# Reading the interface of a minibinder against a NIPSNAP protein

The binder covers a surface where helices lie beside beta strands on its target, a NIPSNAP domain-containing protein from Burkholderiaceae. Nonpolar side chains, arginines and exposed backbone all share this patch. The binder has 74 residues and meets the target mainly through its second helix and the following loop.

All structures and effects on binding here are computed by a model, not measured.

Target sequence: MIVEIRTYTCRVGSVPLFLEAYEKEGLPLQREYLGEPIGWFVSEVGSLNEVVHLWRFEDMADRETRRAAMQQDERWRTFLRSMAASNHLISQESSIYRPTSFSKMQ

Starting binder: GPRELQRRLRRRHRRQLRSLRRQARRVRRARRGGAPDGPALLDRLIVDAMNVFLQGDVVVDISEVEAILADALA

The two are predicted to dock like this:
Amino acid sequence: MIVEIRTYTCRVGSVPLFLEAYEKEGLPLQREYLGEPIGWFVSEVGSLNEVVHLWRFEDMADRETRRAAMQQDERWRTFLRSMAASNHLISQESSIYRPTSFSKMQ
Amino acid sequence: GPRELQRRLRRRHRRQLRSLRRQARRVRRARRGGAPDGPALLDRLIVDAMNVFLQGDVVVDISEVEAILADALA
């Protein structure tokens, strides 16, 4: 089992609009193909204008298969056009972790 | 190991960028030649570039997408 943490940095002031677009258009597709996320969080203190979302996969092959299926969906492509037009994001990062032996999530 | 996996992901990202740059050149040629499919090719490029950005396996800055789109629109 692996956990992916995706960190998105938004333009100043755009986090509410970014979250609204994702909740309405992106997240339903992510749920359909990737399952329920571990969570979505917005920065409260620290690096401002940051949104993180966390996902579990069985392994890197499972991640590749499920993400590839989502990316072929025309509804996902429509969401990508919307994100390009709105221009809320300035960068993104992905980090992938394995649980330690003492983690309840295994 | 983890260093090898990270190197593989970086190579994949570089291949994706090369593919997008070739696509951008095709878009530019189609637009400059007045081809009727120019707008559809540009739309496909936008979608593919945003997908590489949003679903990237490495750190990606929007400036990489912006550079590709600027080339297509030149």

Every swap is in the binder. Each variant is built on and compared with the current lead, the best design so far.

## R12K, F53M and L54D

What happens when R12K, F53M and L54D come together? Predicted binding is far weaker, and the starting design stays. Originally, binder R12 forms a salt bridge with target E64, F53 rests against target L89, S91 and Q92, and L54 meets target Y8 and L80. The variant cannot be placed reliably. Burying a charge at position 54 is a plausible cost, but no swap is isolated.

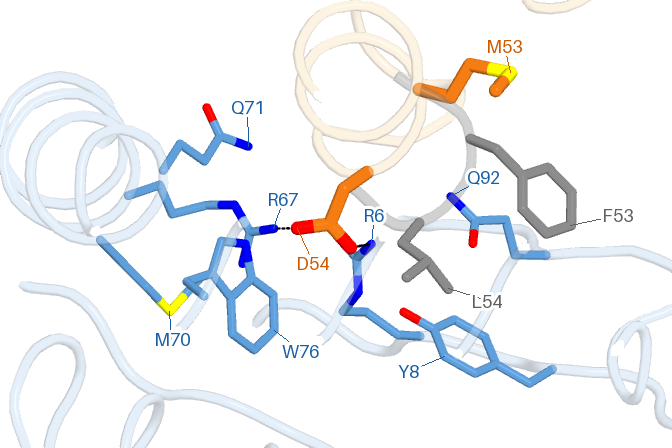
L54D and F53M near target R6, Y8, W76 and Q92, with old side chains gray, new ones orange and target residues blue. Here and below, any dashes link polar atoms that lie close in one sampled model; a bond that most other predictions lack is treated as absent in the text.

## G56H

How does G56H in the loop fare? It makes predicted binding much weaker and is dropped. Binder G56 hydrogen bonds through its backbone to target R6, whereas histidine yields no dependable bound structure. The turn out of helix 2 may need glycine's small size or backbone freedom.

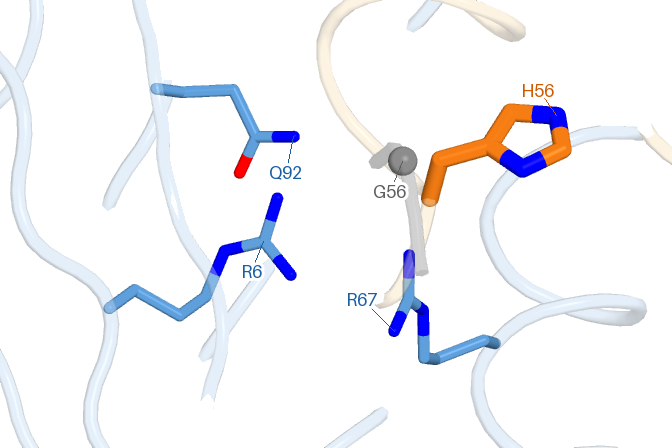
G56H beside target R6, R67 and Q92.

## Q55M

What does Q55M do at the end of helix 2? Predicted binding is far stronger, making this the current lead. Methionine gives up glutamine's side-chain hydrogen bond to target R67 but keeps the backbone one. It still nestles against target R67, Q71 and W76, and adds M70. A flexible, nonpolar chain probably suits these methionine and tryptophan neighbors better than an amide does.

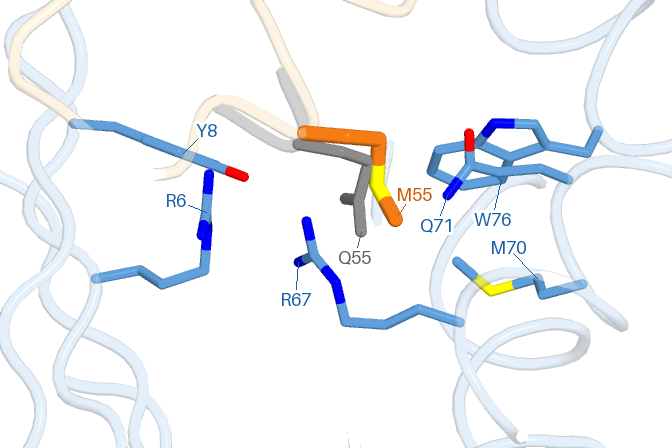
Q55M among target R67, M70, Q71 and W76.

## N51D

Does the charge introduced by N51D matter? Predicted binding is about the same, so asparagine stays. From helix 2, either residue hydrogen bonds to target Q71 and W76 and lies against Q71 and L80. Their similar shapes and shared ability to accept hydrogen bonds may explain the tie.

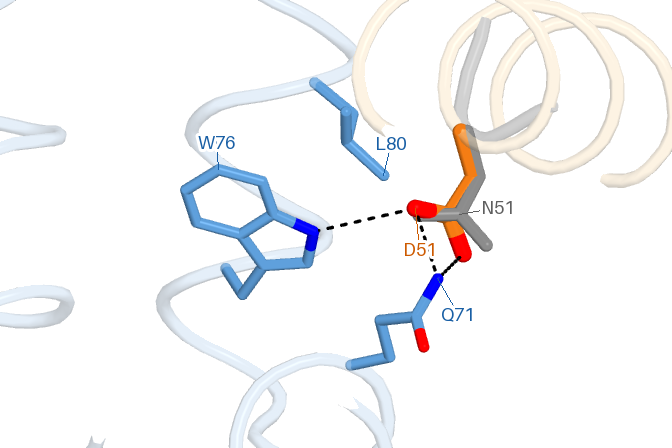
N51D with target Q71, W76 and L80.

## I46K

What follows from I46K in helix 2? Predicted binding hardly changes, and the swap is not kept. Isoleucine and lysine both only graze target A84, so the new charge can probably remain in water.

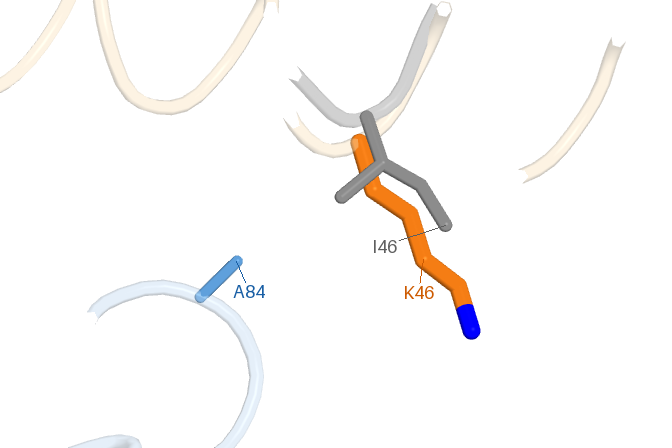
I46K beside target A84.

## R12K, F53H and G56W

How do R12K, F53H and G56W fare together? They give far weaker predicted binding and are discarded. In the current lead, binder R12 pairs with target E64, F53 covers target L89 through Q92, and G56 bonds to target R6. No trustworthy placement emerges for the variant. Tryptophan may crowd the turn, consistent with G56H, though the other swaps could contribute.

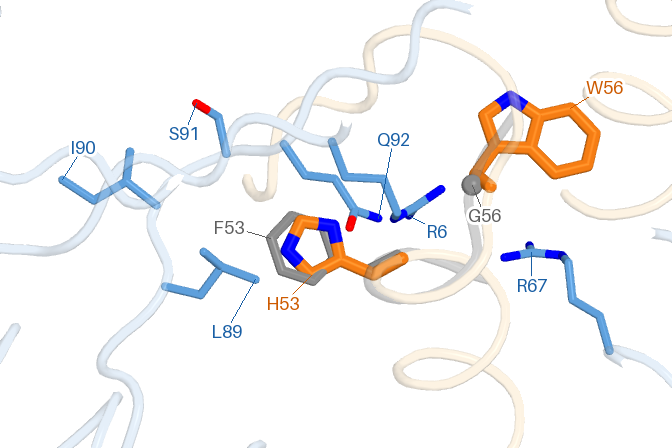
F53H and G56W near target R6, R67 and L89 through Q92.

## L54F and M55F

What comes of adding neighboring rings with L54F and M55F? Predicted binding is weaker, so neither is kept. Binder L54 leans on target L80, while F54 also reaches Y8, W76, M83 and L89. Binder F55 retains methionine's partners, but V47 loses its contact with target L80. The rigid rings may shift helix 2, so touching more residues need not mean a better fit.

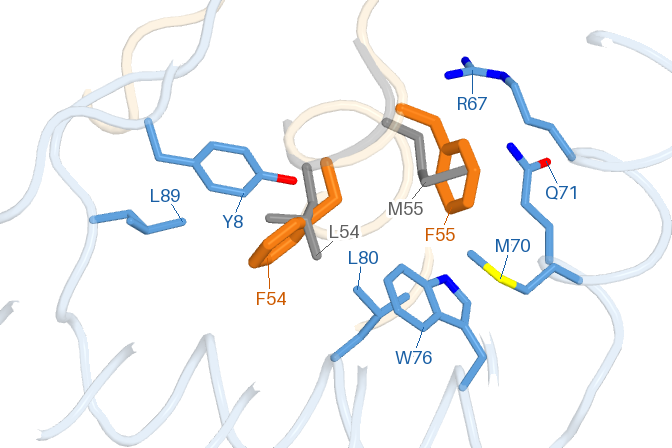
L54F and M55F among target Y8, M70, W76, L80 and L89.

## R44E, L54M and V59T

Where do R44E, L54M and V59T take the design? Predicted binding is stronger, and all three enter the current lead. Binder M54 keeps leucine's contact with target L80, extends to F79, M83 and L89, and hydrogen bonds through its backbone to Y8 as well as R6. Binder position 44, previously without a steady partner, now brushes target R77, while T59 meets target E93 as valine does. Methionine adapting to a nonpolar hollow is a plausible explanation, but its share cannot be separated.

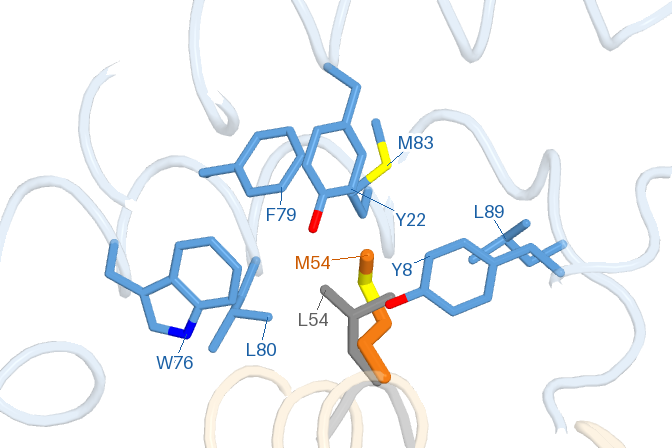
L54M among target Y8, F79, L80, M83 and L89.

## R12F, D48L and M55H

What is the effect of R12F, D48L and M55H? Much weaker predicted binding leaves the current lead in place. The salt bridges from binder R12 to target E64 and from binder D48 to target R77 disappear. H55 keeps the backbone bond to target R67 but fits closely only against W76, and binder V47 and M54 both lose target L80. Lost charge pairing and looser packing may both contribute.

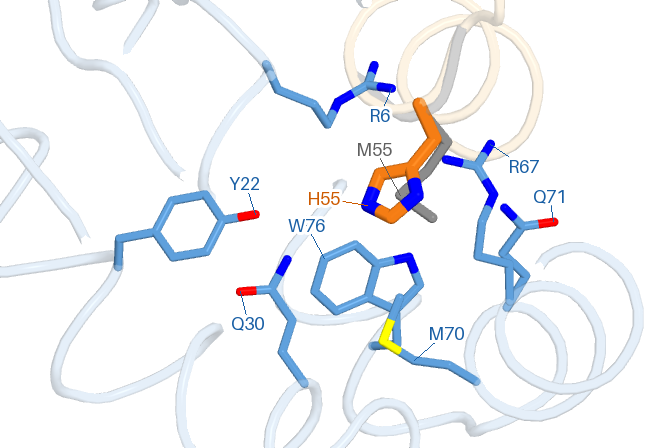
M55H near target R67, M70, Q71 and W76.

## E44T

Does E44T in helix 2 make a difference? Predicted binding is essentially unchanged, and glutamate stays. Both side chains merely skim target R77, suggesting that this position does not need a negative charge.

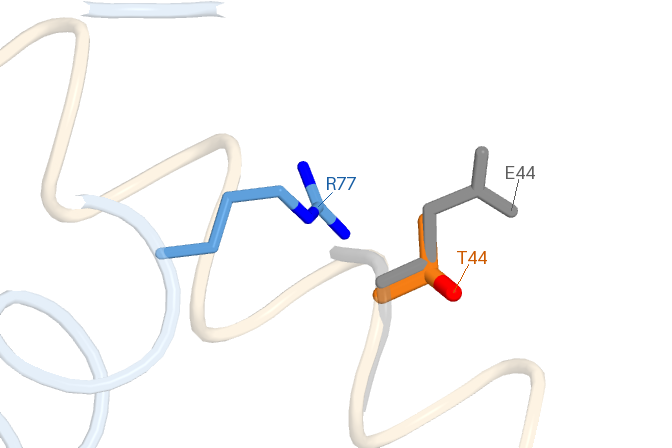
E44T beside target R77.

## M50Y, N51W and F53N

How does helix 2 respond to M50Y, N51W and F53N? Predicted binding becomes far weaker, and the variant is set aside. Binder Y50 keeps methionine's contacts with target L80, M83 and A84. W51 adds target R67 and M70 but loses the hydrogen bond to W76, while N53 scarcely reaches the stretch that phenylalanine covers. Binder M55 also loses target M70 and Q71, suggesting that tryptophan competes for its space.

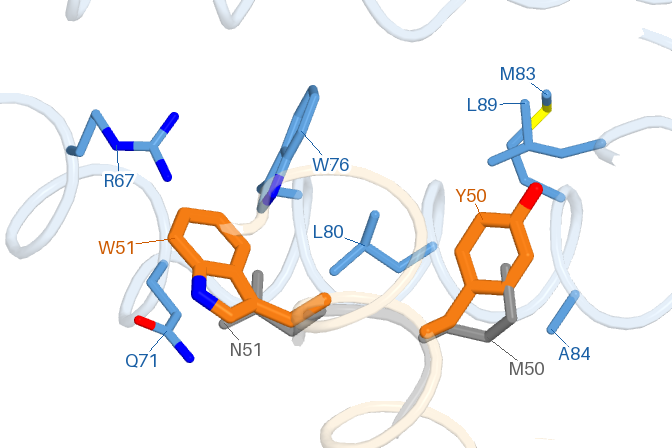
N51W and M50Y with target R67, Q71, W76, L80, M83 and A84.

## L9F and D61H

What do L9F in helix 1 and D61H in the loop bring? The pair gives stronger predicted binding and joins the current lead. Binder L9 has no consistent partner, whereas F9 reaches target M60 and I96. H61 settles against target I90, which aspartate only brushes. Both rings seem to cover additional nonpolar surface, and either or both could account for the gain.

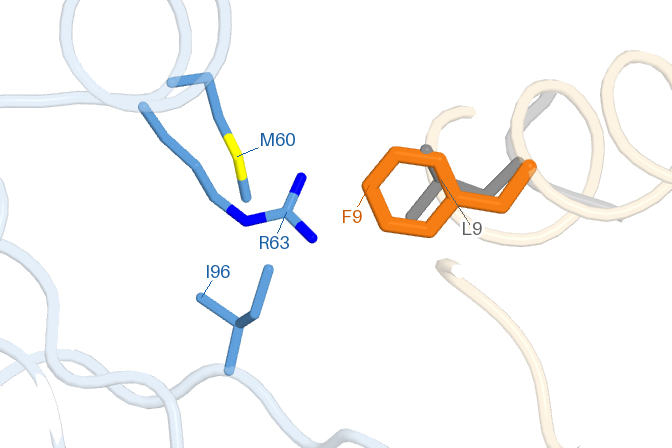
L9F near target M60, R63 and I96.

## M55H and H61Q

How does M55H fare alongside H61Q? Predicted binding is much weaker, so both are dropped. Binder H55 gains side-chain hydrogen bonds to target R67 and Q71 but loses M70, and Q61 retains little contact with target I90. Binder N51 also loses its hydrogen bonds, and V47 parts from target L80. The new polar bonds apparently cannot repay these losses.

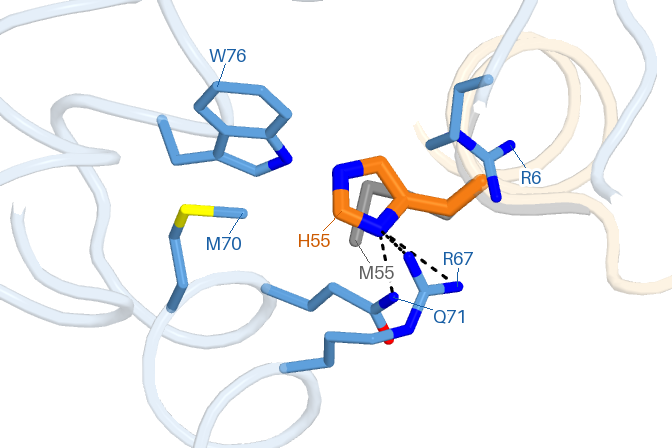
M55H with target R6, R67, M70, Q71 and W76.

## R12Q and F53N

What happens with the amides of R12Q and F53N? Far weaker predicted binding results, and the current lead stands. Binder Q12 loses the salt bridge to target E64, and N53 only grazes target L89 and Q92. Nearby, binder M54 trades target L89 for Y22. Asparagine is probably too small and polar to replace the ring, although the lost charge may matter too.

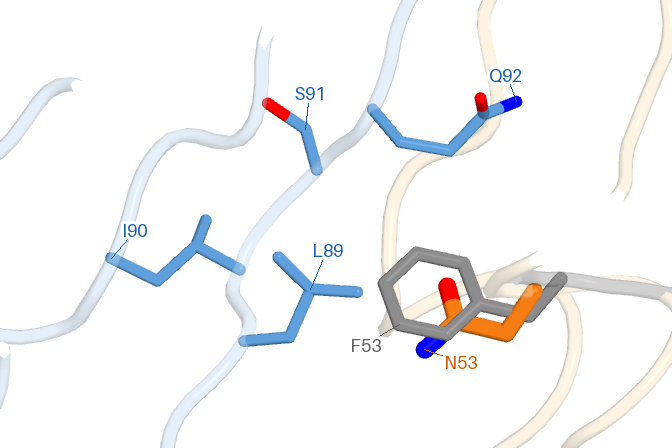
F53N beside target L89, I90, S91 and Q92.

## G56S and D57A

How does the loop take G56S and D57A? Predicted binding is far weaker, and neither carries forward. Binder S56 keeps the backbone bond to target R6 and adds one to Q92, but A57 cannot form aspartate's salt bridges with target R63 and R67. That loss is a likely cause, and serine may also strain the turn.

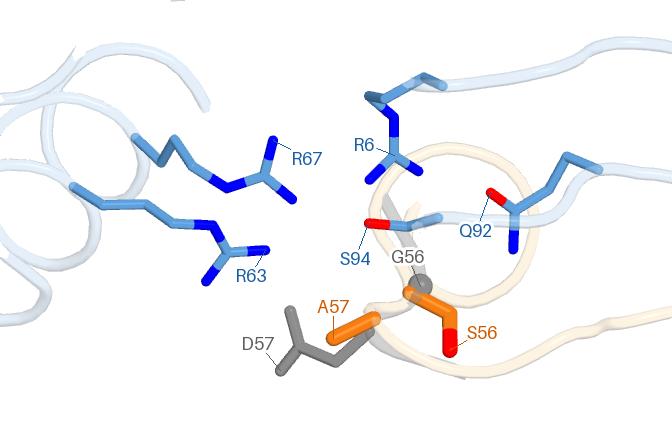
G56S and D57A near target R6, R63, R67, Q92 and S94.

## E44K, D48T and D57P

What results from E44K, D48T and D57P? The variant has much weaker predicted binding and is not kept. Binder K44 loses a glancing contact with target R77, and T48 loses the salt bridge to it. P57 only skims target R63 and S94, without aspartate's bridges to R63 and R67. Removing acids opposite arginines probably hurts, and proline may constrain the loop.

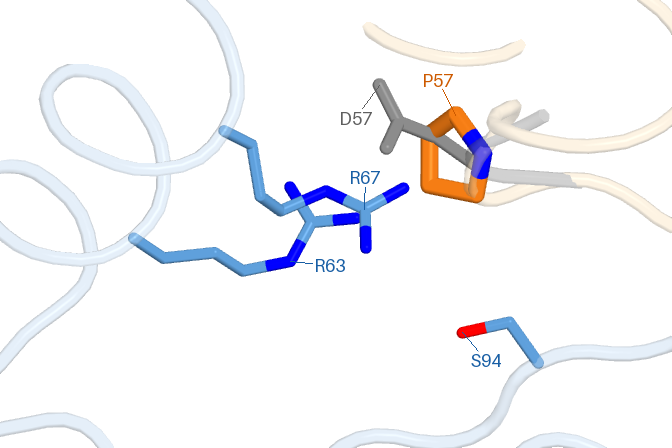
D57P beside target R63, R67 and S94.

## What this target wants from a binder

The best design carries L9F, R44E, L54M, Q55M, V59T and D61H, and its predicted binding is far stronger than the starting binder's.

Final binder: GPRELQRRFRRRHRRQLRSLRRQARRVRRARRGGAPDGPALLDELIVDAMNVFMMGDVTVHISEVEAILADALA

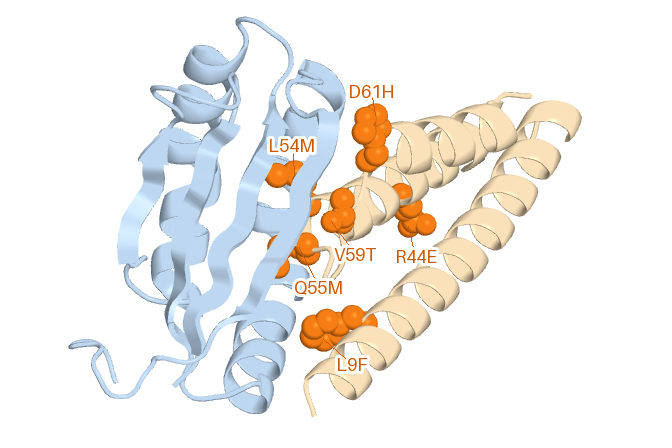
The final complex, with the target pale blue, the binder pale orange and side chains that differ from the start as orange spheres.

The predictions favor a nonpolar face on binder helix 2, made of V47, M50, F53, M54 and M55. Methionine at 55, against target M70 and W76, has the clearest support. Methionine at 54, phenylalanine at 53 and the outlying rings at 9 and 61 also appear favored, though only combined swaps test them.

Around this face, the favored designs pair binder D43 with target R81, D48 with R77, D57 with R63 and R67, E66 with R11, and R12 with E64. They keep glycine at 56, a small hydrogen-bonding residue at 51, and backbone bonds from binder V60 and I62 to target Q92 and I90. Binder positions 44 and 46 tolerate the polar swaps tried.

The predictions argue against bulk at 56. With less certainty about individual causes, they also disfavor a charge at 54, rings at 55, a small polar residue at 53, and removal of the acids at 48 and 57.